Researcher: The target is the C-terminal part of a transcriptional regulatory protein from Amycolatopsis pretoriensis, and the binder is a 112-residue nanobody.

Target: MIDQPGTSVPYAPVPERIQVGGLDLHLDGYRVFASGESLVLSRKEFEILYSLARARGRVCSRKQLQAEVWGDGTHTGSRSLDFHIRSLRVKLGDPGAIVTVRSIGYKIGVAG

Starting nanobody: EVQLVESGGGLVQAGGSLRLSCVASGITISNALMAWYRQPPGNERDWVATILDDTKKYADSVKGRFTVSRDNAKNTLYLQMNSLEPEDTATYYCWDTDRNIWGQGTLVTVSS

Modelled complex:
């Protein structure tokens, strides 16, 4: 059970599956289930949701989300992030699944 | 001042209907992602319905019985509730999800 540090495991693996706030995200195949229902998300919508879920309820800053989803050195227009968040909220049904933290960014909601 | 004010709640017999209103002042809600939530006595807040433009989403428990709509000229969000049952008893809230502004709530009591 306890892994030995410094072996031939040189990485921190990206979680293949995340369960948080009634969401079940599978990195393999970019699949998302909300309360057991499959959702169809765009690539960017999935990547945003995955980043929020990986933070496990901690606030993700707008800059962090932009870098993680659009990469460093790309256009960092906040309109693109906000557009995708609104689309995500509609697709999730319950918009409380994503909470705006004023002047900072977004987090997974616990009220949904 | 920015406010959302719900009204239209009251006591109604099972099988009856009510129409709730949420009037916005200080902001325009015509392009906002708006939602209705309800909090049954002694329970957590539950999502009821969401509207953005012409897209409407409903919780399974209210599909076919409740209709969300918006009158842009009156800057007002509506929830038409038909075929009410005792389990619909709750305080109903409207929410502007982008601005994170809640109304004060309006109580609906459904008696058998």
């Amino acid at each position: 059970m306890i892994d030995q540090p410094g072996t031939s495991v040189p990485y921190a693996p990206v979680p293949e599956r995340i369960q948080v706030g009634g969401l079940d995200l599978h990195l393999d195949g970019y699949r998302v289930f909300a309360s057991g229902e499959s959702l169809v998300l765009s690539r960017k919508e999935f990547e945003i949701l995955y980043s929020l879920a990986r933070a496990r309820g901690r606030v993700c800053s707008r800059k962090q989300l932009q870098a993680e989803v659009w990469g460093d050195g790309t256009h960092t227009g906040s309109r693109s992030l906000d557009f995708h968040i609104r689309s995500l909220r509609v697709k999730l049904g319950d918009p409380g699944a994503i909470v705006t933290v004023r002047s900072i960014g977004y987090k997974i909601g616990v009220a949904g | 001042e920015v406010q959302l004010v719900e009204s239209g709640g009251g006591l109604v017999q099972a099988g009856g209907s009510l129409r709730l209103s949420c009037v916005a002042s200080g902001i325009t809600i015509s392009n906002a992602l708006m939602a209705w939530y309800r909090q049954p006595p002694g329970n957590e807040r539950d999502w009821v319905a969401t509207i953005l433009d012409d897209t409407k989403k409903y919780a399974d428990s209210v599909k076919g019985r409740f209709t969300v709509s918006r009158d842009n000229a009156k800057n007002t969000l509506y929830l038409q509730m038909n075929s009410l049952e005792p389990e619909d008893t709750a305080t109903y809230y409207c929410w502007d999800t982008d601005r994170n502004i809640w109304g004060q709530g309006t109580l609906v009591t459904v008696s058998s």

Where does the nanobody sit?

Modeller: Against a patch of helix and loop. The target offers positive charge at Arg86 and Arg89, nonpolar surface at Val90 and Pro95, and hydrogen-bond partners at Gly93, Asp94 and Gly96. The nanobody meets these with its three variable loops, CDR1 to CDR3, and part of its framework. Numbering runs sequentially along each chain, without an antibody scheme. All the structures and binding effects here come from computation rather than measurement.

Researcher: Call the best design at any point the baseline. Is the first trial, W95P, predicted to improve on it?

Modeller: No, it is roughly equal, so the baseline stays. The binder's Trp95, in CDR3, lies against target Pro95 and Gly96, while proline makes no lasting contact. Binder Thr97 also leaves target Pro95, and binder Asp98 loses its salt bridge to target Arg86. New packing of binder Leu52 against that arginine may partly compensate.

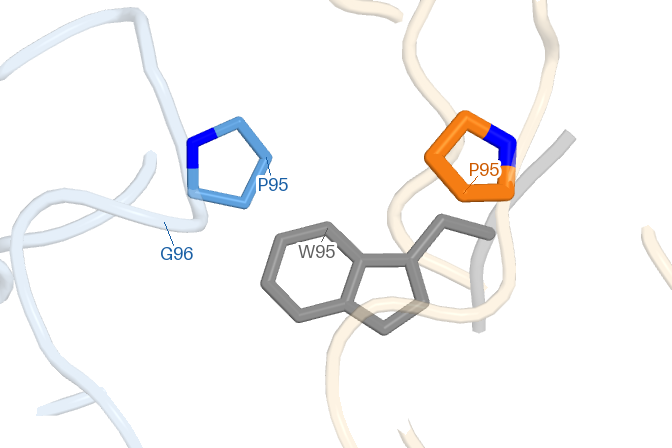
W95P beside target Pro95 and Gly96, with the old side chain gray, the new one orange and target residues blue. Only one of the repeated predictions is pictured each time, with dashes for its possible hydrogen bonds; the description keeps to bonds found in a majority of the models.

Researcher: How does I29V change binding?

Modeller: It boosts predicted binding and joins the baseline. Neither isoleucine nor the smaller valine at this CDR1 position steadily touches the target, so the effect is presumably indirect. In CDR3, the backbones of Thr97 and Asp98 gain hydrogen bonds to target Arg89 and Thr100 respectively, and binder Asn100 bonds to the backbone of target Thr100. These may outweigh the packing lost by binder Ala35 and Thr55.

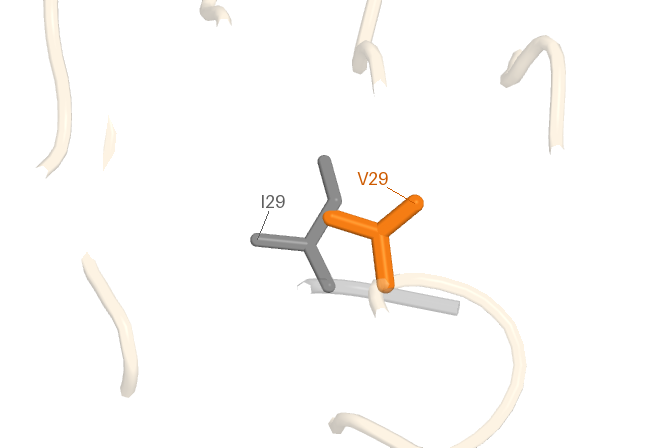
I29V, with no target residue near enough to draw.

Researcher: How does T97V compare with the baseline?

Modeller: It is predicted to match it, and is not kept. Valine swaps this CDR3 threonine's hydroxyl for a methyl and still rests against target Arg89 and Pro95. The backbone hydrogen bond to Arg89 disappears, as do the loop's bonds to target Thr100, while binder Thr55 regains contact with target Val90.

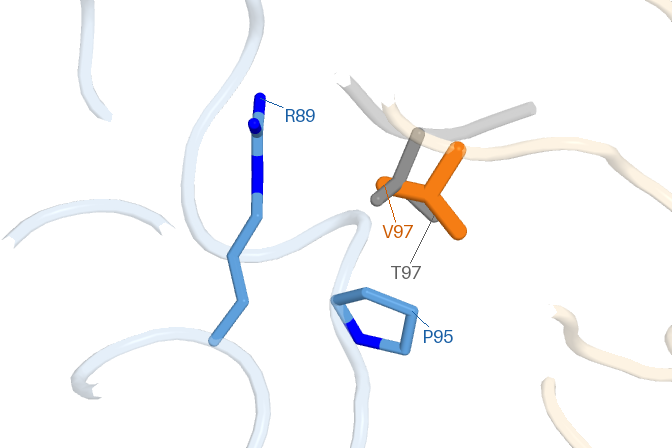
T97V with target Arg89 and Pro95.

Researcher: Is the T50E variant a poorer binder than the baseline?

Modeller: Yes, far poorer by prediction. Thr50 in CDR2 hydrogen-bonds to the backbone of target Gly93 and sits against target Pro95. With glutamate, the nanobody cannot be placed reliably, so there are no new contacts to read. A longer, charged side chain plausibly fits badly here, and a carboxylate cannot donate a hydrogen bond as a hydroxyl can.

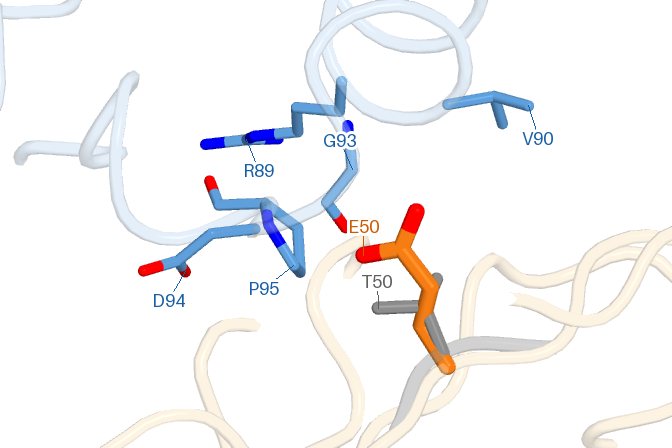
T50E laid onto the baseline's pose, with target Arg89, Val90, Gly93, Asp94 and Pro95.

Researcher: True or false: the D98R variant and the baseline bind about equally?

Modeller: False; the variant is predicted to bind far worse. Asp98 in CDR3 forms salt bridges with target Arg86 and Arg89, and its backbone bonds to target Thr100. The arginine variant has no trustworthy bound arrangement. Reversing the charge probably turns attraction to those arginines into repulsion.

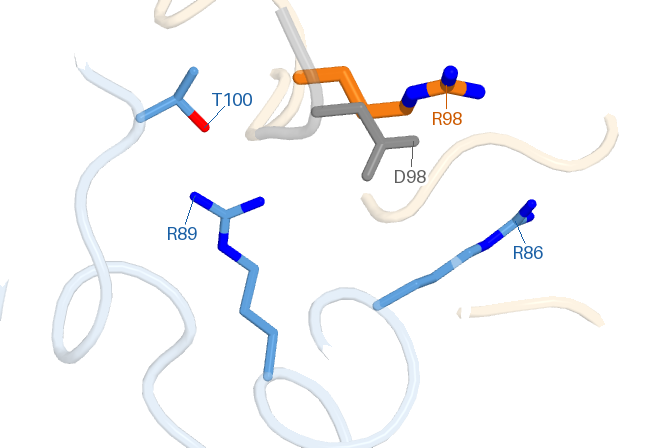
D98R with target Arg86, Arg89 and Thr100.

Researcher: Would I101N compromise the binder's hold?

Modeller: Unlikely; the modelled hold stays about the same. Ile101 in CDR3 only grazes target Arg102, whereas asparagine hydrogen-bonds to it. Such a bond may gain little over the bonds both partners could make with water. The baseline keeps isoleucine.

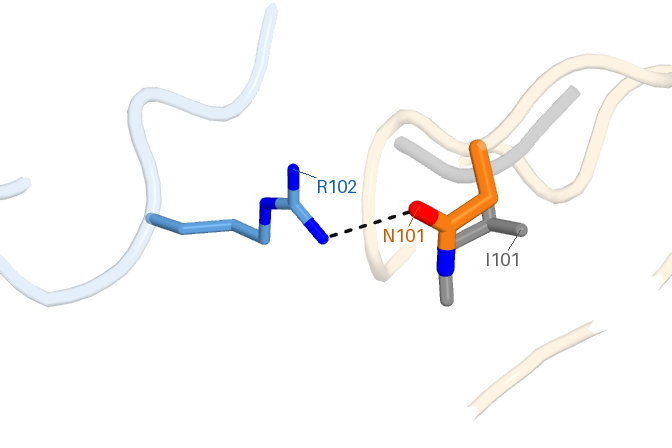
I101N with target Arg102.

Researcher: Is N100I predicted to be an improvement?

Modeller: No, a step backward. Asn100 in CDR3 lies against target Thr100 and hydrogen-bonds to its backbone. Isoleucine has no side-chain amide and keeps no stable contact, which may explain the decline. Other contacts shift too: binder Thr97 loses its bond to target Arg89, some packing is traded, and binder Asp60 comes near the similarly negative target Glu37.

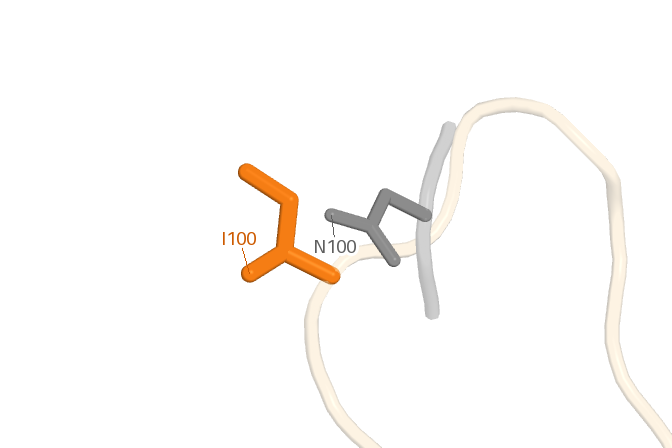
N100I, with the old binder laid onto the new pose and no target residue near enough to draw.

Researcher: Briefly, what does D98E do to binding?

Modeller: It strengthens computed binding and is carried forward alongside I29V. Glutamate keeps the negative charge on a side chain one carbon longer. The salt bridge to target Arg86 and the backbone bond to target Thr100 remain, while target Arg89 loses both its salt bridge and its bond to binder Thr97. The extra reach may suit Arg86 better, but the contacts alone do not explain the gain.

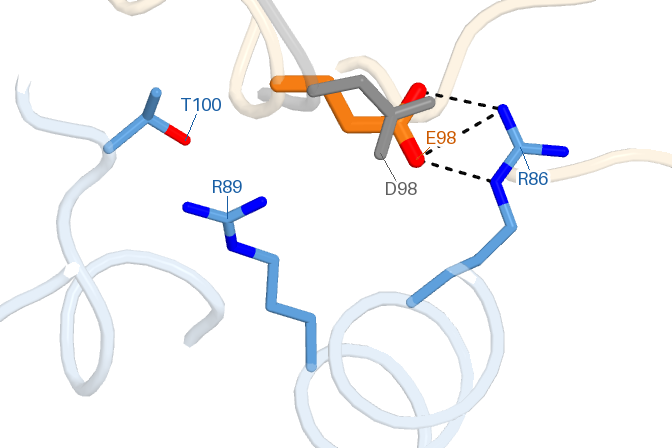
D98E with target Arg86, Arg89 and Thr100.

Researcher: Evaluate N31D, D53G and T97V, made together.

Modeller: The combination is predicted to outperform the baseline, and replaces it. In CDR1, Asp31 keeps the backbone hydrogen bond that asparagine makes to target Arg86. In CDR2, neither Asp53 nor Gly53 has a persistent target contact. In CDR3, Thr97 touches target Pro95, and Val97 reaches target Arg89 as well. No single substitution can take the credit, especially as T97V alone makes little difference on an earlier baseline.

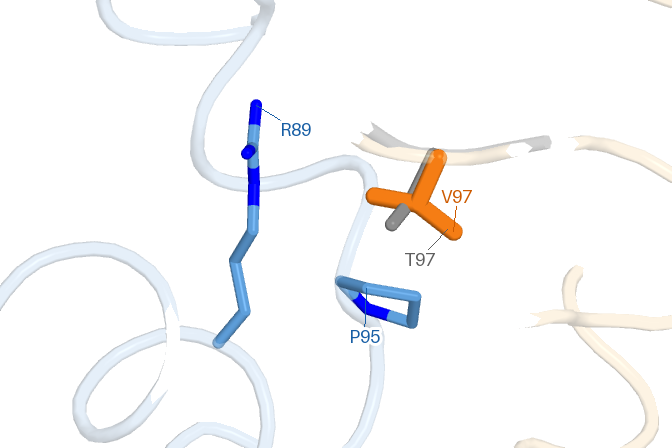
T97V with target Arg89 and Pro95.

Researcher: Does E98N make a poorer binder?

Modeller: Yes, a much poorer one in the predictions. Binder Glu98 pairs with target Arg86 and bonds through its backbone to target Thr100; neutral asparagine merely brushes target Arg86 and Arg89. Binder Asn100 also loses its bond to target Thr100, and new contacts from binder Trp47 and Lys57 to target Gly93 do not make up the difference. Together with D98R, this suggests that position 98 needs a negative charge.

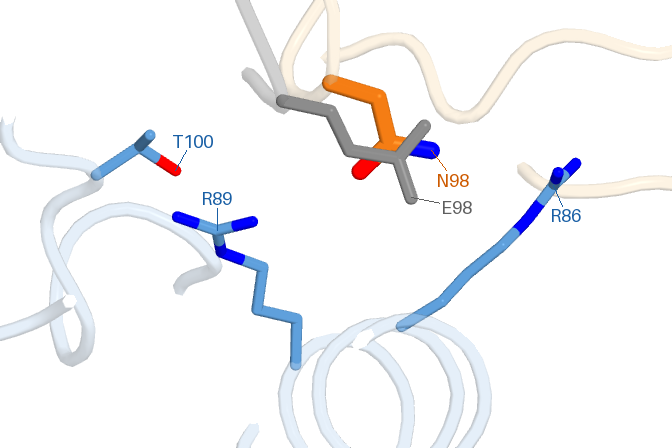
E98N with target Arg86, Arg89 and Thr100.

Researcher: Claim: T50G leaves binding about equal to the baseline's. True or false?

Modeller: False; predicted binding is worse. Glycine has no side chain, so threonine's hydrogen bond to target Gly93 and its packing against target Pro95 both vanish, a likely cause of the drop. Meanwhile, binder Leu33 takes over from Leu52 against target Arg86.

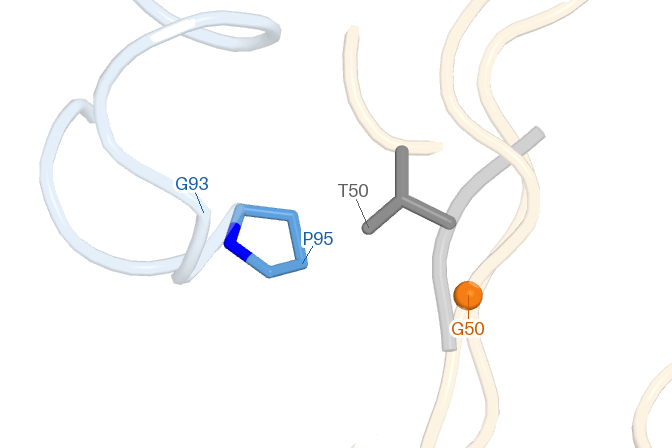
T50G with target Gly93 and Pro95.

Researcher: Would R99I loosen the hold on the target?

Modeller: Probably not; the hold is expected to stay the same, and the baseline is unchanged. Arginine and isoleucine at this CDR3 position both make only glancing contact with target Arg102. That may be why removing a positive charge near another brings no clear benefit.

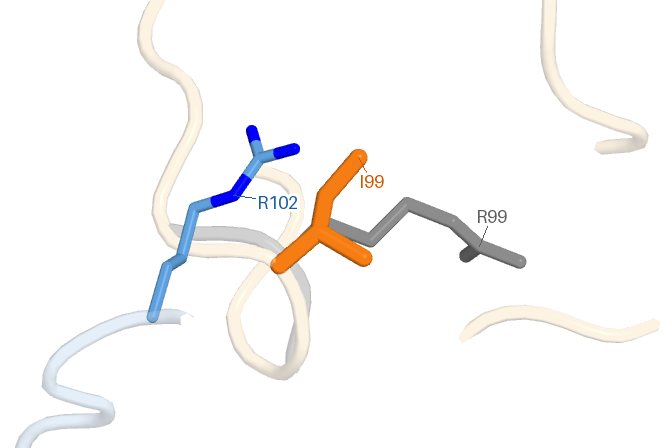
R99I with target Arg102.

Researcher: Does L52I improve on the baseline?

Modeller: No, the two are predicted to be roughly equal, so leucine stays. Leu52 in CDR2 leans on target Arg86 and Val90. Isoleucine, which branches closer to the backbone, keeps only the Arg86 contact. Binder Lys57 gains a hydrogen bond to the backbone of target Val90, perhaps offsetting the loss.

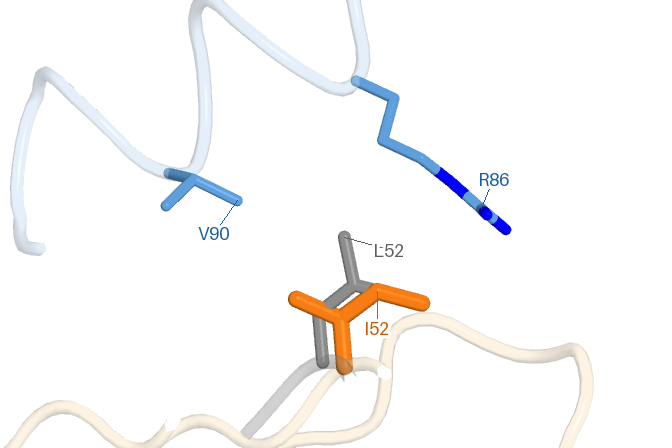
L52I with target Arg86 and Val90.

Researcher: Explain briefly how T50S changes binding.

Modeller: It leaves predicted binding about as it is, and is not adopted. Serine retains threonine's contact with target Pro95 but, despite its hydroxyl, loses the hydrogen bond to target Gly93. That bond therefore seems dispensable. Set beside glycine and glutamate, serine suggests that what matters is a small side chain able to touch Pro95.

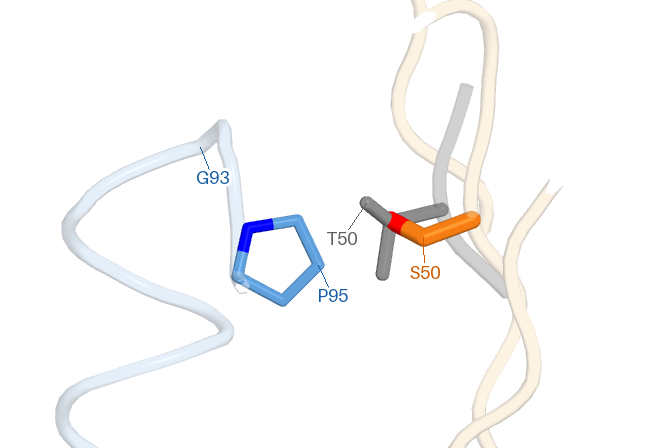
T50S with target Gly93 and Pro95.

Researcher: How does W95I fare against the baseline?

Modeller: It probably matches it in computed binding, and tryptophan stays. Isoleucine gives up the broad ring's contacts with target Pro95 and Gly96 and forms no steady replacement. As with proline at this binder position, losing the ring costs little, so its packing appears to contribute less than its size suggests.

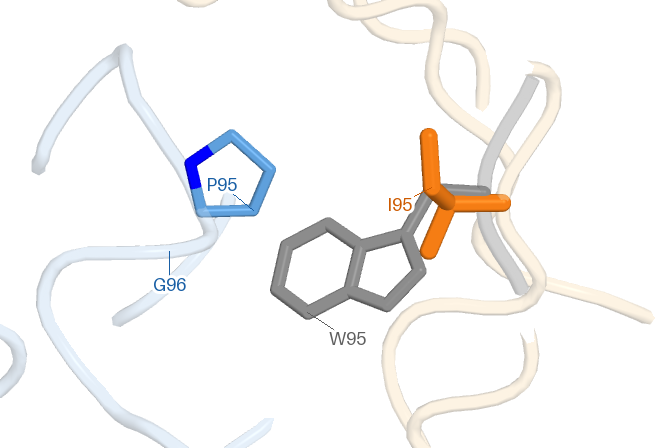
W95I with target Pro95 and Gly96.

Researcher: Is the D31E variant a poorer binder?

Modeller: No, it is modelled as an equivalent one, and aspartate remains. Both residues hydrogen-bond to target Arg86 through the CDR1 backbone, so the side chain can apparently lengthen without disturbing the contact.

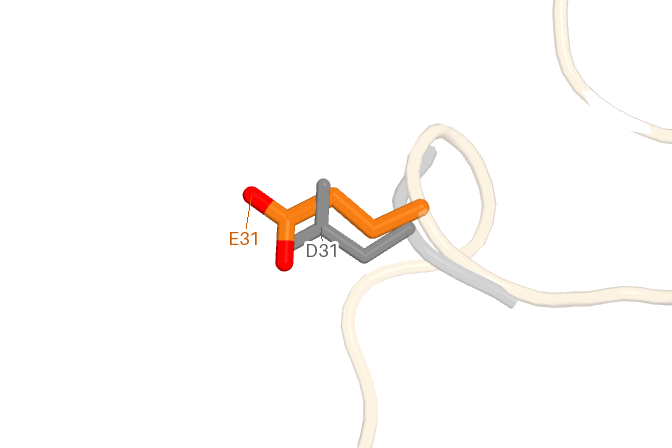
D31E, with no target residue close enough to show.

Researcher: True or false: the D31Q variant binds about as well as the baseline?

Modeller: True, according to the prediction, so the baseline stands. Glutamine removes the negative charge yet keeps the backbone bond to target Arg86. Binder positions 31 and 98 meet the same arginine, but charge seems to matter only at 98, where the side chain forms a salt bridge.

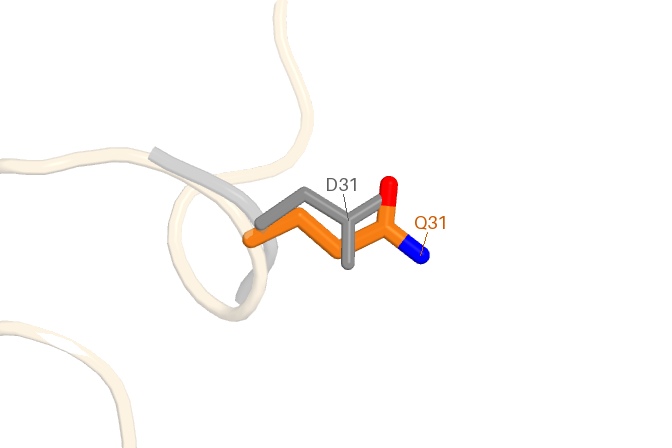
D31Q, with no target residue close enough to show.

Researcher: Would T50E compromise the hold of the current baseline?

Modeller: Yes, it is predicted to compromise it severely, and is rejected. Binder Thr50 still bonds to target Gly93 and touches target Pro95, while the glutamate variant again finds no dependable placement. The intervening substitutions apparently do nothing to accommodate a long acidic side chain, and the nearby negative charge of target Asp94 may add to the difficulty.

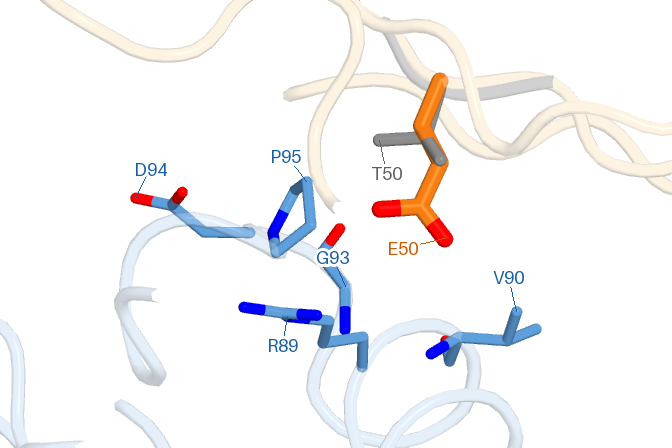
T50E laid onto the baseline's pose, with target Arg89, Val90, Gly93, Asp94 and Pro95.

Researcher: Which design is best overall?

Modeller: The one carrying I29V, N31D, D53G, T97V and D98E. It is predicted to bind far better than the starting nanobody, and its interface is modelled with confidence.

Final nanobody: EVQLVESGGGLVQAGGSLRLSCVASGITVSDALMAWYRQPPGNERDWVATILGDTKKYADSVKGRFTVSRDNAKNTLYLQMNSLEPEDTATYYCWDVERNIWGQGTLVTVSS

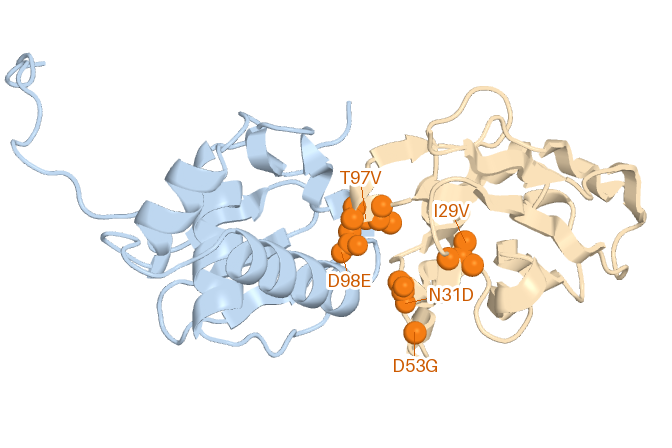
The whole final complex, with the target pale blue, the binder pale orange and side chains that differ from the start as orange spheres.

Researcher: What does this target want from a binder?

Modeller: The predictions favor an acidic residue at binder position 98, facing target Arg86, with glutamate ahead of aspartate. They favor a small side chain at 50, threonine or serine, against target Pro95, and asparagine at 100 to bond with the backbone of target Thr100. Valine is preferred to isoleucine at 29, apparently through an indirect effect.

Around these, binder Tyr37 hydrogen-bonds to target Asp94 and Gly96, binder Trp47 covers target Gly93 to Pro95, and binder Leu33 meets target Arg89, though no trial tests their importance. Binder positions 31, 52, 95, 97, 99 and 101 tolerate the substitutions tried, even where a contact is lost.

The changes to avoid in the binder, by these predictions, are neutralizing or reversing the charge at 98, putting glutamate or glycine at 50, and replacing the polar amide at 100 with nonpolar isoleucine.